Nanobody mutations at the surface of a Streptomyces phosphopantetheine-binding protein

The target is a phosphopantetheine-binding protein from Streptomyces, possibly one domain of a longer chain. The site is a mostly helical surface where leucines and valines lie among acidic and other polar side chains. All structures and binding outcomes here are computed by modelling, and none is measured.

Target sequence: MNQFQKVITDVLSDHFKVDRQLIHSDATFADIRFDSLVLVELALVLENELDIRVADGELRDHMTIAEAAELVAAKKAVL

Starting nanobody, 117 residues: QVQLQESGGGLVQAGGSLRLSCKASGIIFSIAFMTWYRQAPGKERELVALIKTDGSSKTVDSVKGRFTISRDNVQNTVYLEMNNLKPEDTAVYYCNAYVRSSRRFYWGQGTQVTVSS

In silico complex, binder last:
């Protein structure tokens, strides 16, 4: 598990007010009822927090929290 | 210095309409993602609508078909057209800008919308 899963979990809880007991590695964004509006905003928040670029459509509702953490880790690795 | 100035709020009866404006200065408006949030008394702030730099927009389901977000890149202004207002729409509405080149969020001070039943 990479360190970015903790960052994403904190953003989901603190900014988006998701109940922490719903936030686990295998949960999808659809499981926490994120739609396309919320996913666009999540991408912008992650760009702000992590100094990365998240392109439109890179965060998908079927992605898990763990998969999103891997995406972020890959972006930080190339910086 | 970045400033976002909301206007157009007020008191309106249920079923009524209001148009909120947010004029931006100190940013390159054409490259900003513009968002409306609202916060009702005793509740968490929530997303209402977002408009991207290309003019494509998204709204939260609870206001879909009633609220429309738009932007005027000449006047550096984002709008929220609110129709068929309900008492549950009562909140302070905040304009928010995300400037991708700086990766910064900017907030307005808010405008009160009160919908009486």
């Amino acid at each position: 598990m990479n360190q970015f899963q903790k960052v994403i979990t904190d953003v989901l809880s603190d900014h988006f007010k998701v109940d922490r007991q719903l936030i686990h590695s295998d949960a999808t964004f659809a499981d926490i009822r994120f739609d396309s509006l919320v996913l666009v905003e999540l991408a912008l928040v992650l760009e702000n927090e992590l100094d990365i670029r998240v392109a439109d459509g890179e965060l998908r509702d079927h992605m898990t929290i763990a998969e999103a953490a891997e995406l972020v880790a890959a972006k930080k690795a190339v910086l | 210095q970045v400033q976002l100035q909301e206007s157009g709020g007020g008191l309106v009866q249920a079923g009524g309409s209001l148009r909120l404006s947010c004029k931006a200065s100190g940013i390159i408006f054409s490259i900003a993602f513009m968002t409306w949030y609202r916060q009702a008394p005793g509740k968490e702030r929530e997303l209402v609508a977002l408009i991207k730099t290309d003019g494509s927009s998204k709204t939260v389901d609870s206001v879909k078909g009633r609220f429309t977000i738009s932007r005027d890149n000449v006047q550096n202004t984002v709008y929220l057209e609110m129709n068929n207002l309900k008492p549950e729409d009562t909140a302070v509405y905040y304009c928010n800008a995300y400037v991708r080149s700086s990766r910064r969020f900017y907030w307005g001070q808010g405008t009160q919308v009160t919908v009486s039943s």

Residues are numbered sequentially along each chain, without an antibody numbering scheme. Every mutation is in the nanobody and is compared with the reference, the best design so far.

In the starting model, nanobody Phe33, Tyr98 and Phe105 gather around target Leu44, while Leu47 and Leu50 cover the neighbouring hydrophobic patch of target Leu37, Val38 and Val40. Nanobody Tyr37 hydrogen-bonds to target Glu41. Salt bridges join nanobody Glu44, Lys52, Arg100 and Arg103 to target Lys17, Asp56, Glu47 and Asp51, respectively.

Trial 1. With p.Phe33Gly in CDR1, predicted binding is reduced. The phenylalanine rests against target Leu44, and without it the model cannot place the nanobody reliably. Glycine removes the whole side chain and loosens the backbone, probably leaving the leucine uncovered. The starting design remains the reference.

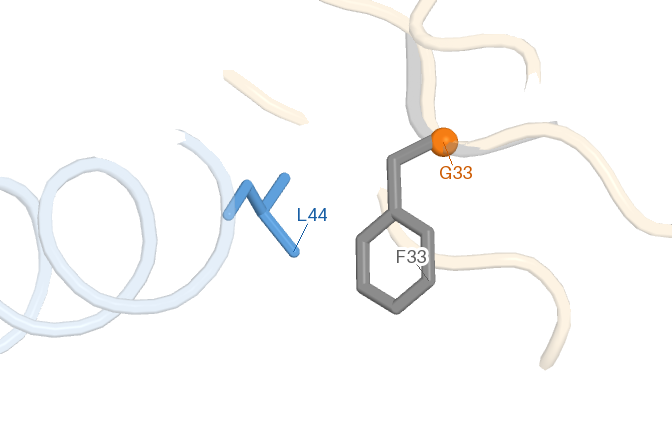
p.Phe33Gly laid onto the earlier pose beside target Leu44, with the old side chain gray, the new residue orange and the target blue. Dashes in these pictures mark polar contacts in a single prediction; the text follows the consensus of the predictions, so the two can differ.

Trial 2. The CDR3 mutation p.Phe105Tyr ranks lower and is dropped. Phe105 lies against target Leu44, Val45 and Asn48, whereas the tyrosine variant has no dependable binding position. The only addition is a hydroxyl, which may be costly to accommodate on this largely nonpolar patch.

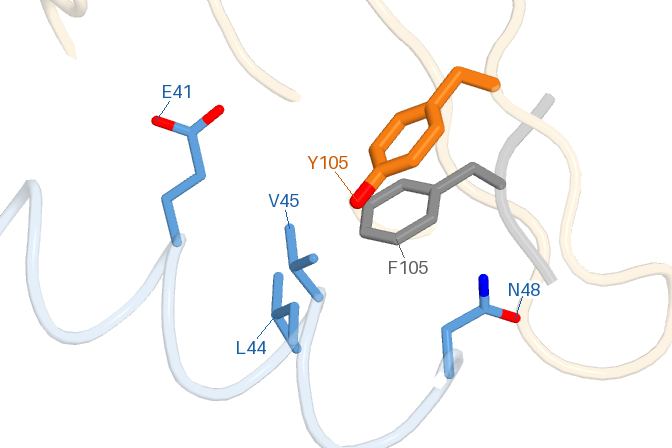
p.Phe105Tyr with target Glu41, Leu44, Val45 and Asn48.

Trial 3. For p.Ala32Ser in CDR1, predicted binding is improved, and this variant becomes the reference. Neither alanine nor serine holds a steady contact with the target, so the contacts do not explain the gain. An effect on the loop that carries Phe33 is one possibility.

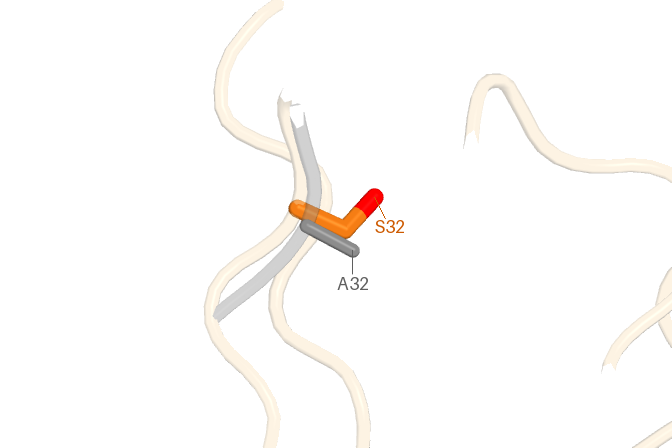
p.Ala32Ser, with no target residue near enough to draw.

Trial 4. After p.Arg104Ser in CDR3, predicted binding is essentially unchanged. Both side chains only graze target Asn48, although nanobody Phe33 picks up a contact with target Val40. The arginine's length and charge seem to contribute little here, and the reference stays as it is.

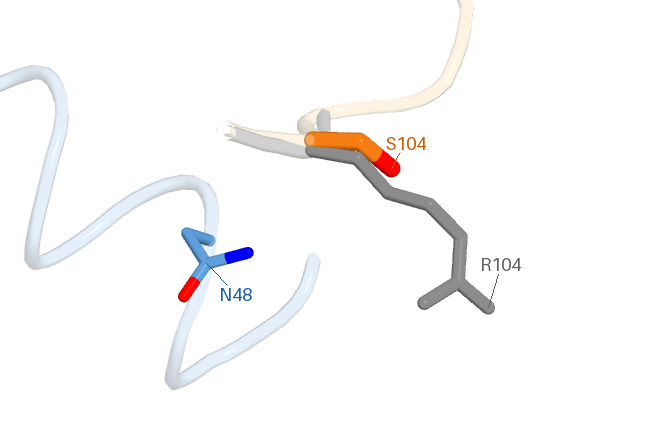
p.Arg104Ser beside target Asn48.

Trial 5. The p.Ser56Thr variant, altered in CDR2, ranks about level with the reference and is not adopted. Neither residue engages the target consistently, so the extra methyl group presumably has nothing to pack against.

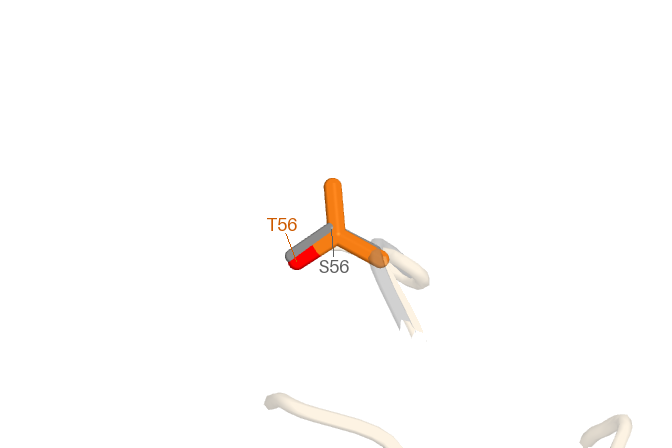
p.Ser56Thr, with no target residue within drawing range.

Trial 6. Introducing p.Tyr98Val in CDR3 leaves predicted binding greatly reduced. Tyr98 packs against target Leu44 and Glu47 and hydrogen-bonds to the glutamate. With valine, no convincing complex emerges. Its short, branched side chain has neither the ring's reach nor the hydroxyl, and this trial cannot separate the two losses. Tyrosine stays.

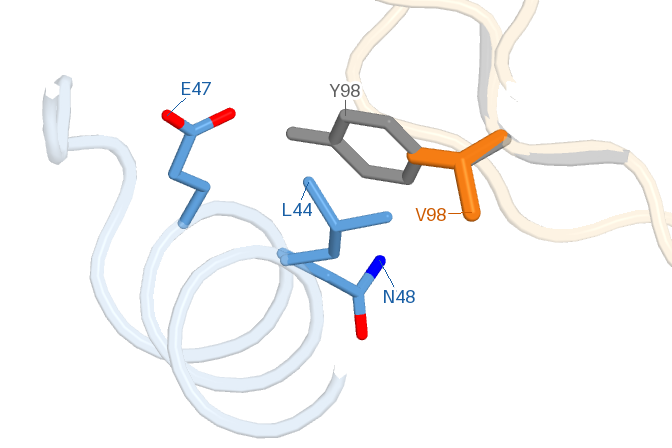
p.Tyr98Val superimposed on the earlier pose, with target Leu44, Glu47 and Asn48.

Trial 7. With p.Phe29Ser in CDR1, predicted binding is greatly improved, and the reference now carries p.Phe29Ser/p.Ala32Ser. Residue 29 has no steady target contact before or after, but the nanobody shifts on the target. Ser32 gains a hydrogen bond to target Asn48, and Phe33 extends its packing to target Glu41 and Val45. Nanobody Glu44 leaves target Lys17, while Lys52 gives up target Val40 and its salt bridge to Asp56. Removing a bulky ring may let CDR1 settle differently, so that fuller packing on the helix outweighs these losses. In the new pose, nanobody Tyr98 and Arg100 lie against target Asn48, and Phe105 against target His15 and Val45.

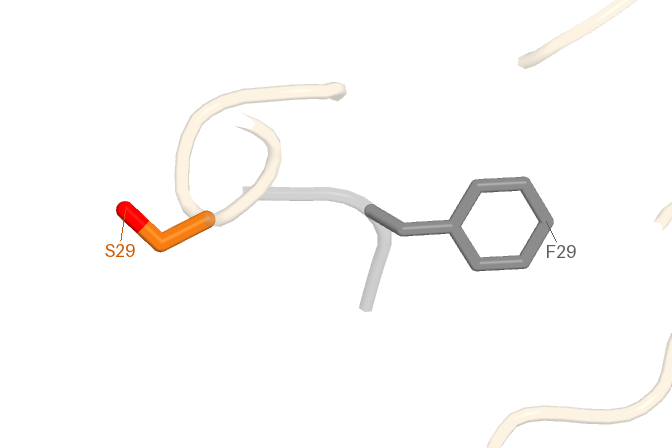
p.Phe29Ser, with the old binder laid onto the new pose and no target residue close enough to show.

Trial 8. The CDR2 substitution p.Leu50Val ranks lower. Leucine spans target Val40, Glu41 and Leu44, but valine contacts only target Leu37, and nanobody Lys58 also loses its hold on target Val40. Valine is hydrophobic too, yet appears too short to fill this space. Leu50 is retained.

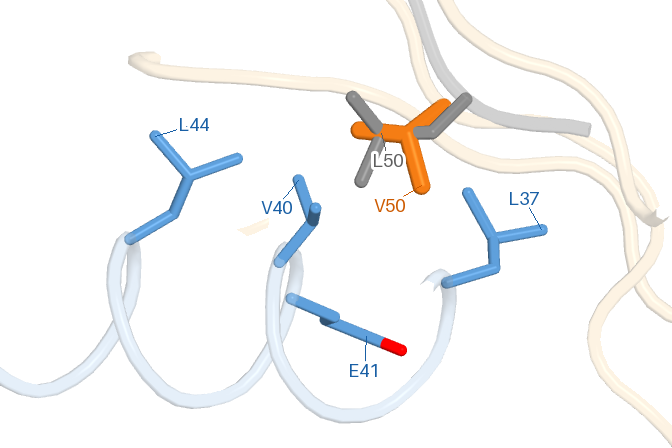
p.Leu50Val among target Leu37, Val40, Glu41 and Leu44.

Trial 9. Predicted binding is about unchanged by p.Tyr98Phe in CDR3, which is not carried forward. Either ring packs against target Asn48, suggesting that the hydroxyl is dispensable in this pose. Elsewhere, nanobody Lys58 trades target Val40 for Ser36 and Leu37.

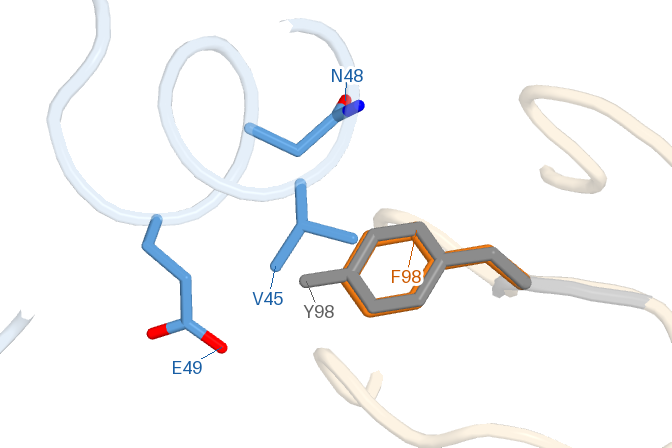
p.Tyr98Phe with target Val45, Asn48 and Glu49.

Trial 10. The variant with p.Thr35Arg in CDR1 ranks far lower and is discarded. Threonine only brushes target Glu41, and with arginine the model finds no trustworthy pose. A positive charge near a glutamate might look attractive, but such a long side chain probably lacks room between the interface residues Phe33 and Tyr37 of the nanobody.

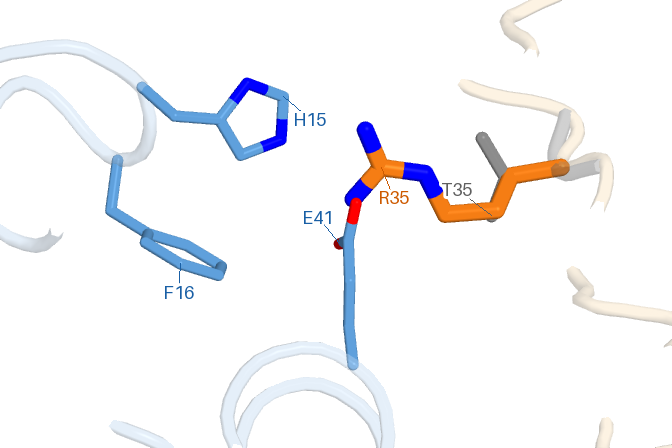
p.Thr35Arg overlaid on the earlier pose, with target His15, Phe16 and Glu41.

Trial 11. With p.Phe33Pro in CDR1, predicted binding is sharply reduced. Phe33 now covers target Glu41, Leu44 and Val45, and the proline variant cannot be placed with confidence. Glycine frees the backbone and proline restricts it, yet both rank below phenylalanine, which points to the missing aromatic ring as the shared cause. Phe33 stays.

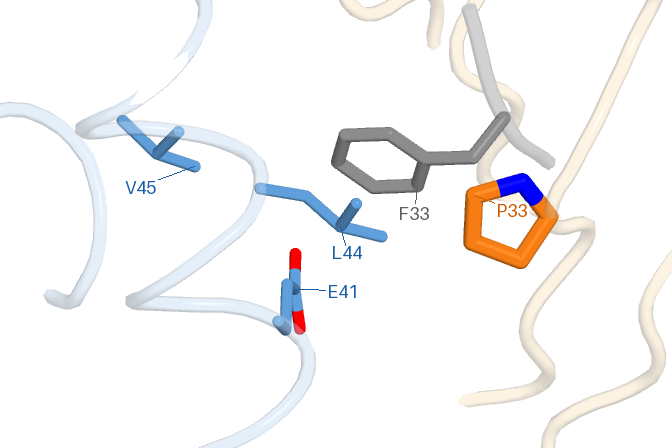
p.Phe33Pro facing target Glu41, Leu44 and Val45.

Trial 12. Tried on the current reference, p.Phe105Tyr again ranks lower and is set aside. The tyrosine keeps the contact with target His15 and both packs against and hydrogen-bonds to target Glu41, but it leaves target Val45. The new bond apparently does not repay the lost nonpolar contact and the cost of taking polar groups out of water.

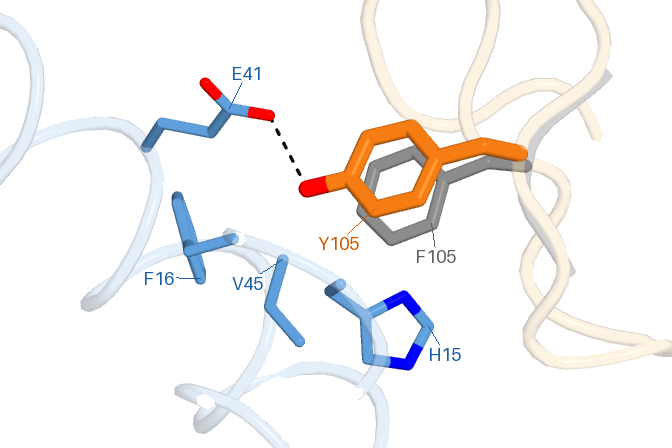
p.Phe105Tyr with target His15, Phe16, Glu41 and Val45.

Trial 13. At the same CDR3 position, p.Phe105Ile leaves predicted binding roughly unchanged, so the reference stands. Isoleucine packs against target His15 but not Val45, and nanobody Tyr37 loses its hydrogen bond to His15. Since isoleucine also gives up Val45, that loss alone cannot explain the tyrosine result. The position seems to prefer a nonpolar side chain without requiring a ring.

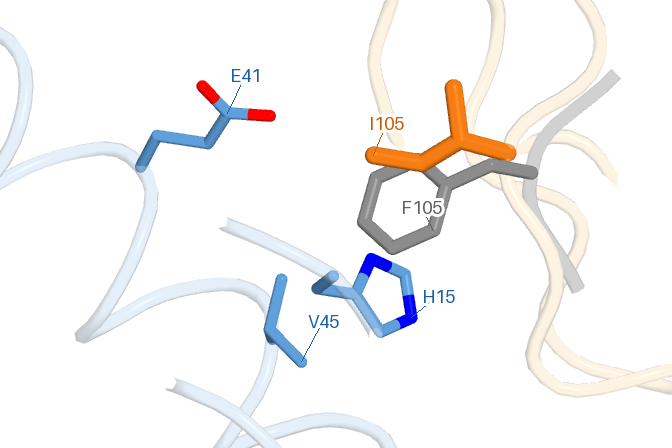
p.Phe105Ile near target His15, Glu41 and Val45.

Trial 14. Predicted binding is greatly reduced by p.Thr59Arg in CDR2, and threonine is kept. Both residues make only glancing contact with target Leu37. The hydrogen bond from nanobody Tyr37 to target His15 disappears, but it also does so in trial 13 without an evident penalty. The contacts leave this large drop unexplained.

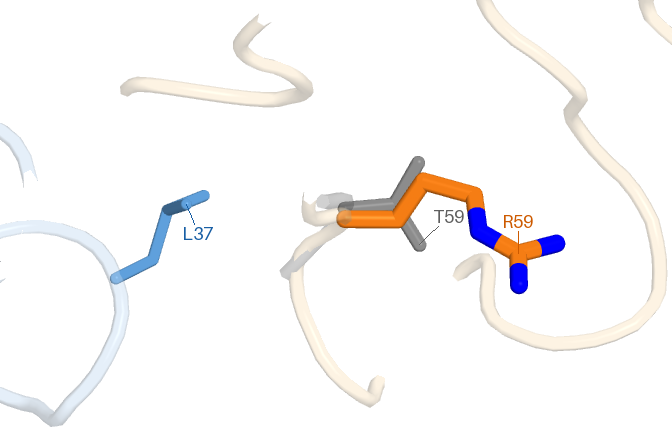
p.Thr59Arg beside target Leu37.

Trial 15. The p.Leu50Tyr variant in CDR2 ranks much lower and is not kept. Leucine's packing on target Val40, Glu41 and Leu44 gives way to a complex too uncertain to interpret. A rigid ring with a polar tip is probably too bulky here. Together with the valine result, this suggests a space closely matched to leucine.

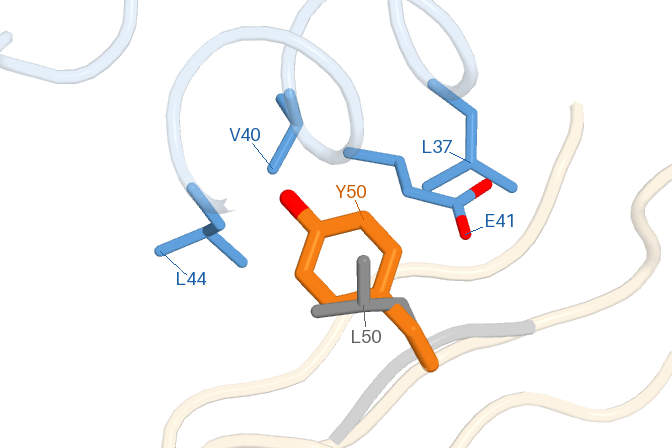
p.Leu50Tyr placed on the earlier pose, with target Leu37, Val40, Glu41 and Leu44.

Trial 16. With p.Arg100Pro in CDR3, predicted binding is reduced, so arginine remains. Proline still packs against target Asn48, while the bond between nanobody Tyr37 and target His15 is lost. These contacts offer no clear explanation. Proline may constrain the loop unfavorably, or the positive charge may be useful near this acidic surface.

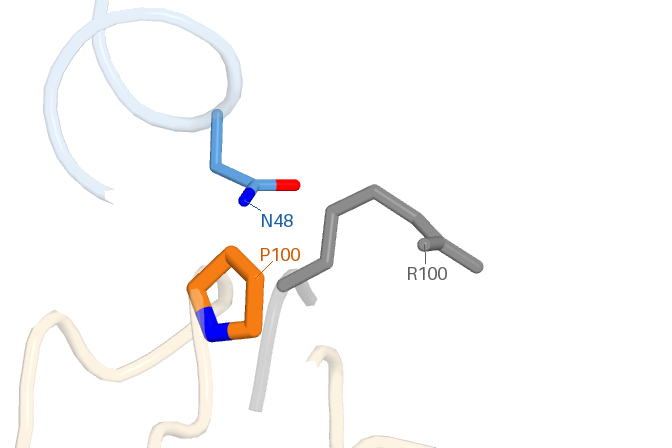
p.Arg100Pro against target Asn48.

Trial 17. The CDR3 mutation p.Tyr98Ser ranks lower and is left out. Serine scarcely reaches target Asn48, against which tyrosine packs. Nanobody Arg100 also loses Asn48, and Tyr37 loses its bond to target His15. Nanobody Arg103 gains packing and a salt bridge with target Glu49, which evidently do not compensate. With phenylalanine tolerated and both valine and serine unfavorable, the ring appears to be what matters at position 98.

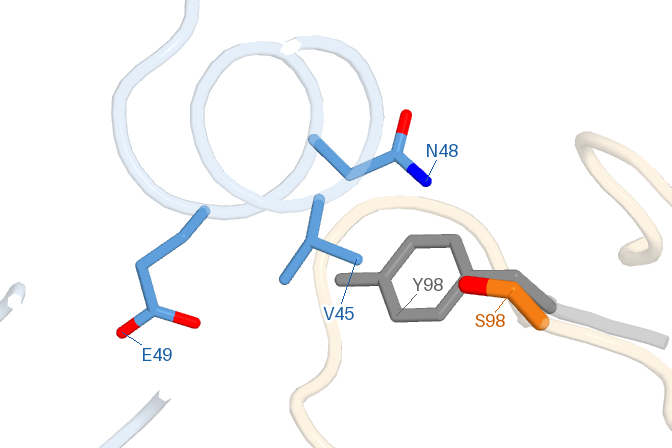
p.Tyr98Ser with target Val45, Asn48 and Glu49.

The best design overall is p.Phe29Ser/p.Ala32Ser, from trial 7. Its predicted binding is greatly improved over the start, and its modelled interface is moderately confident.

Final sequence: QVQLQESGGGLVQAGGSLRLSCKASGIISSISFMTWYRQAPGKERELVALIKTDGSSKTVDSVKGRFTISRDNVQNTVYLEMNNLKPEDTAVYYCNAYVRSSRRFYWGQGTQVTVSS

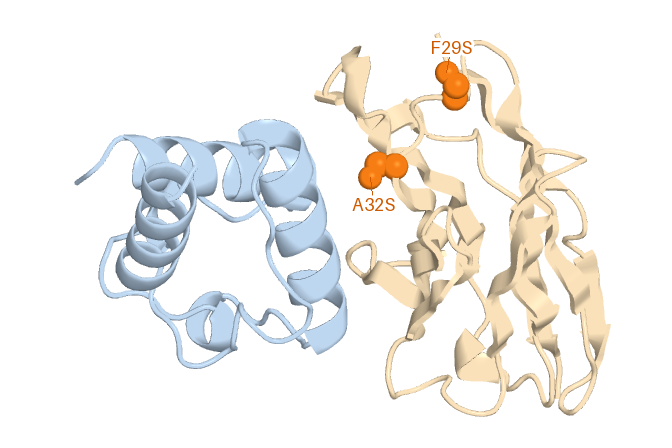
The whole final complex, with the target pale blue, the nanobody pale orange and the side chains that differ from the start as orange spheres.

The predictions favor a binder that covers the target helix from Leu37 to Asn48 with well-fitted hydrophobic side chains. Nanobody position 33 favors phenylalanine over target Glu41, Leu44 and Val45, and position 50 favors leucine over target Val40, Glu41 and Leu44. Position 98 calls for an aromatic ring against target Asn48, while position 105 accepts nonpolar phenylalanine or isoleucine beside target His15. In CDR1, serine is favored at 29, away from the target, and at 32, where it hydrogen-bonds to target Asn48 in the final pose.

Nanobody Leu47 on target Leu37, Val38 and Glu41, Tyr37 bonded to target His15 and Glu41, Lys52 on target Leu44, Lys58 on target Val40, and Arg100 on target Asn48 complete the modelled interface. Of these, only Arg100 is tested by mutation.

The predictions argue against removing the rings at nanobody positions 33 and 98, shortening or enlarging Leu50, adding a hydroxyl to Phe105, placing proline at 100, or introducing arginine at 35 or 59. Although the target is acidic, a new positive charge, salt bridge or hydrogen bond does not by itself ensure better predicted binding, and close packing on the helix appears to be the better guide.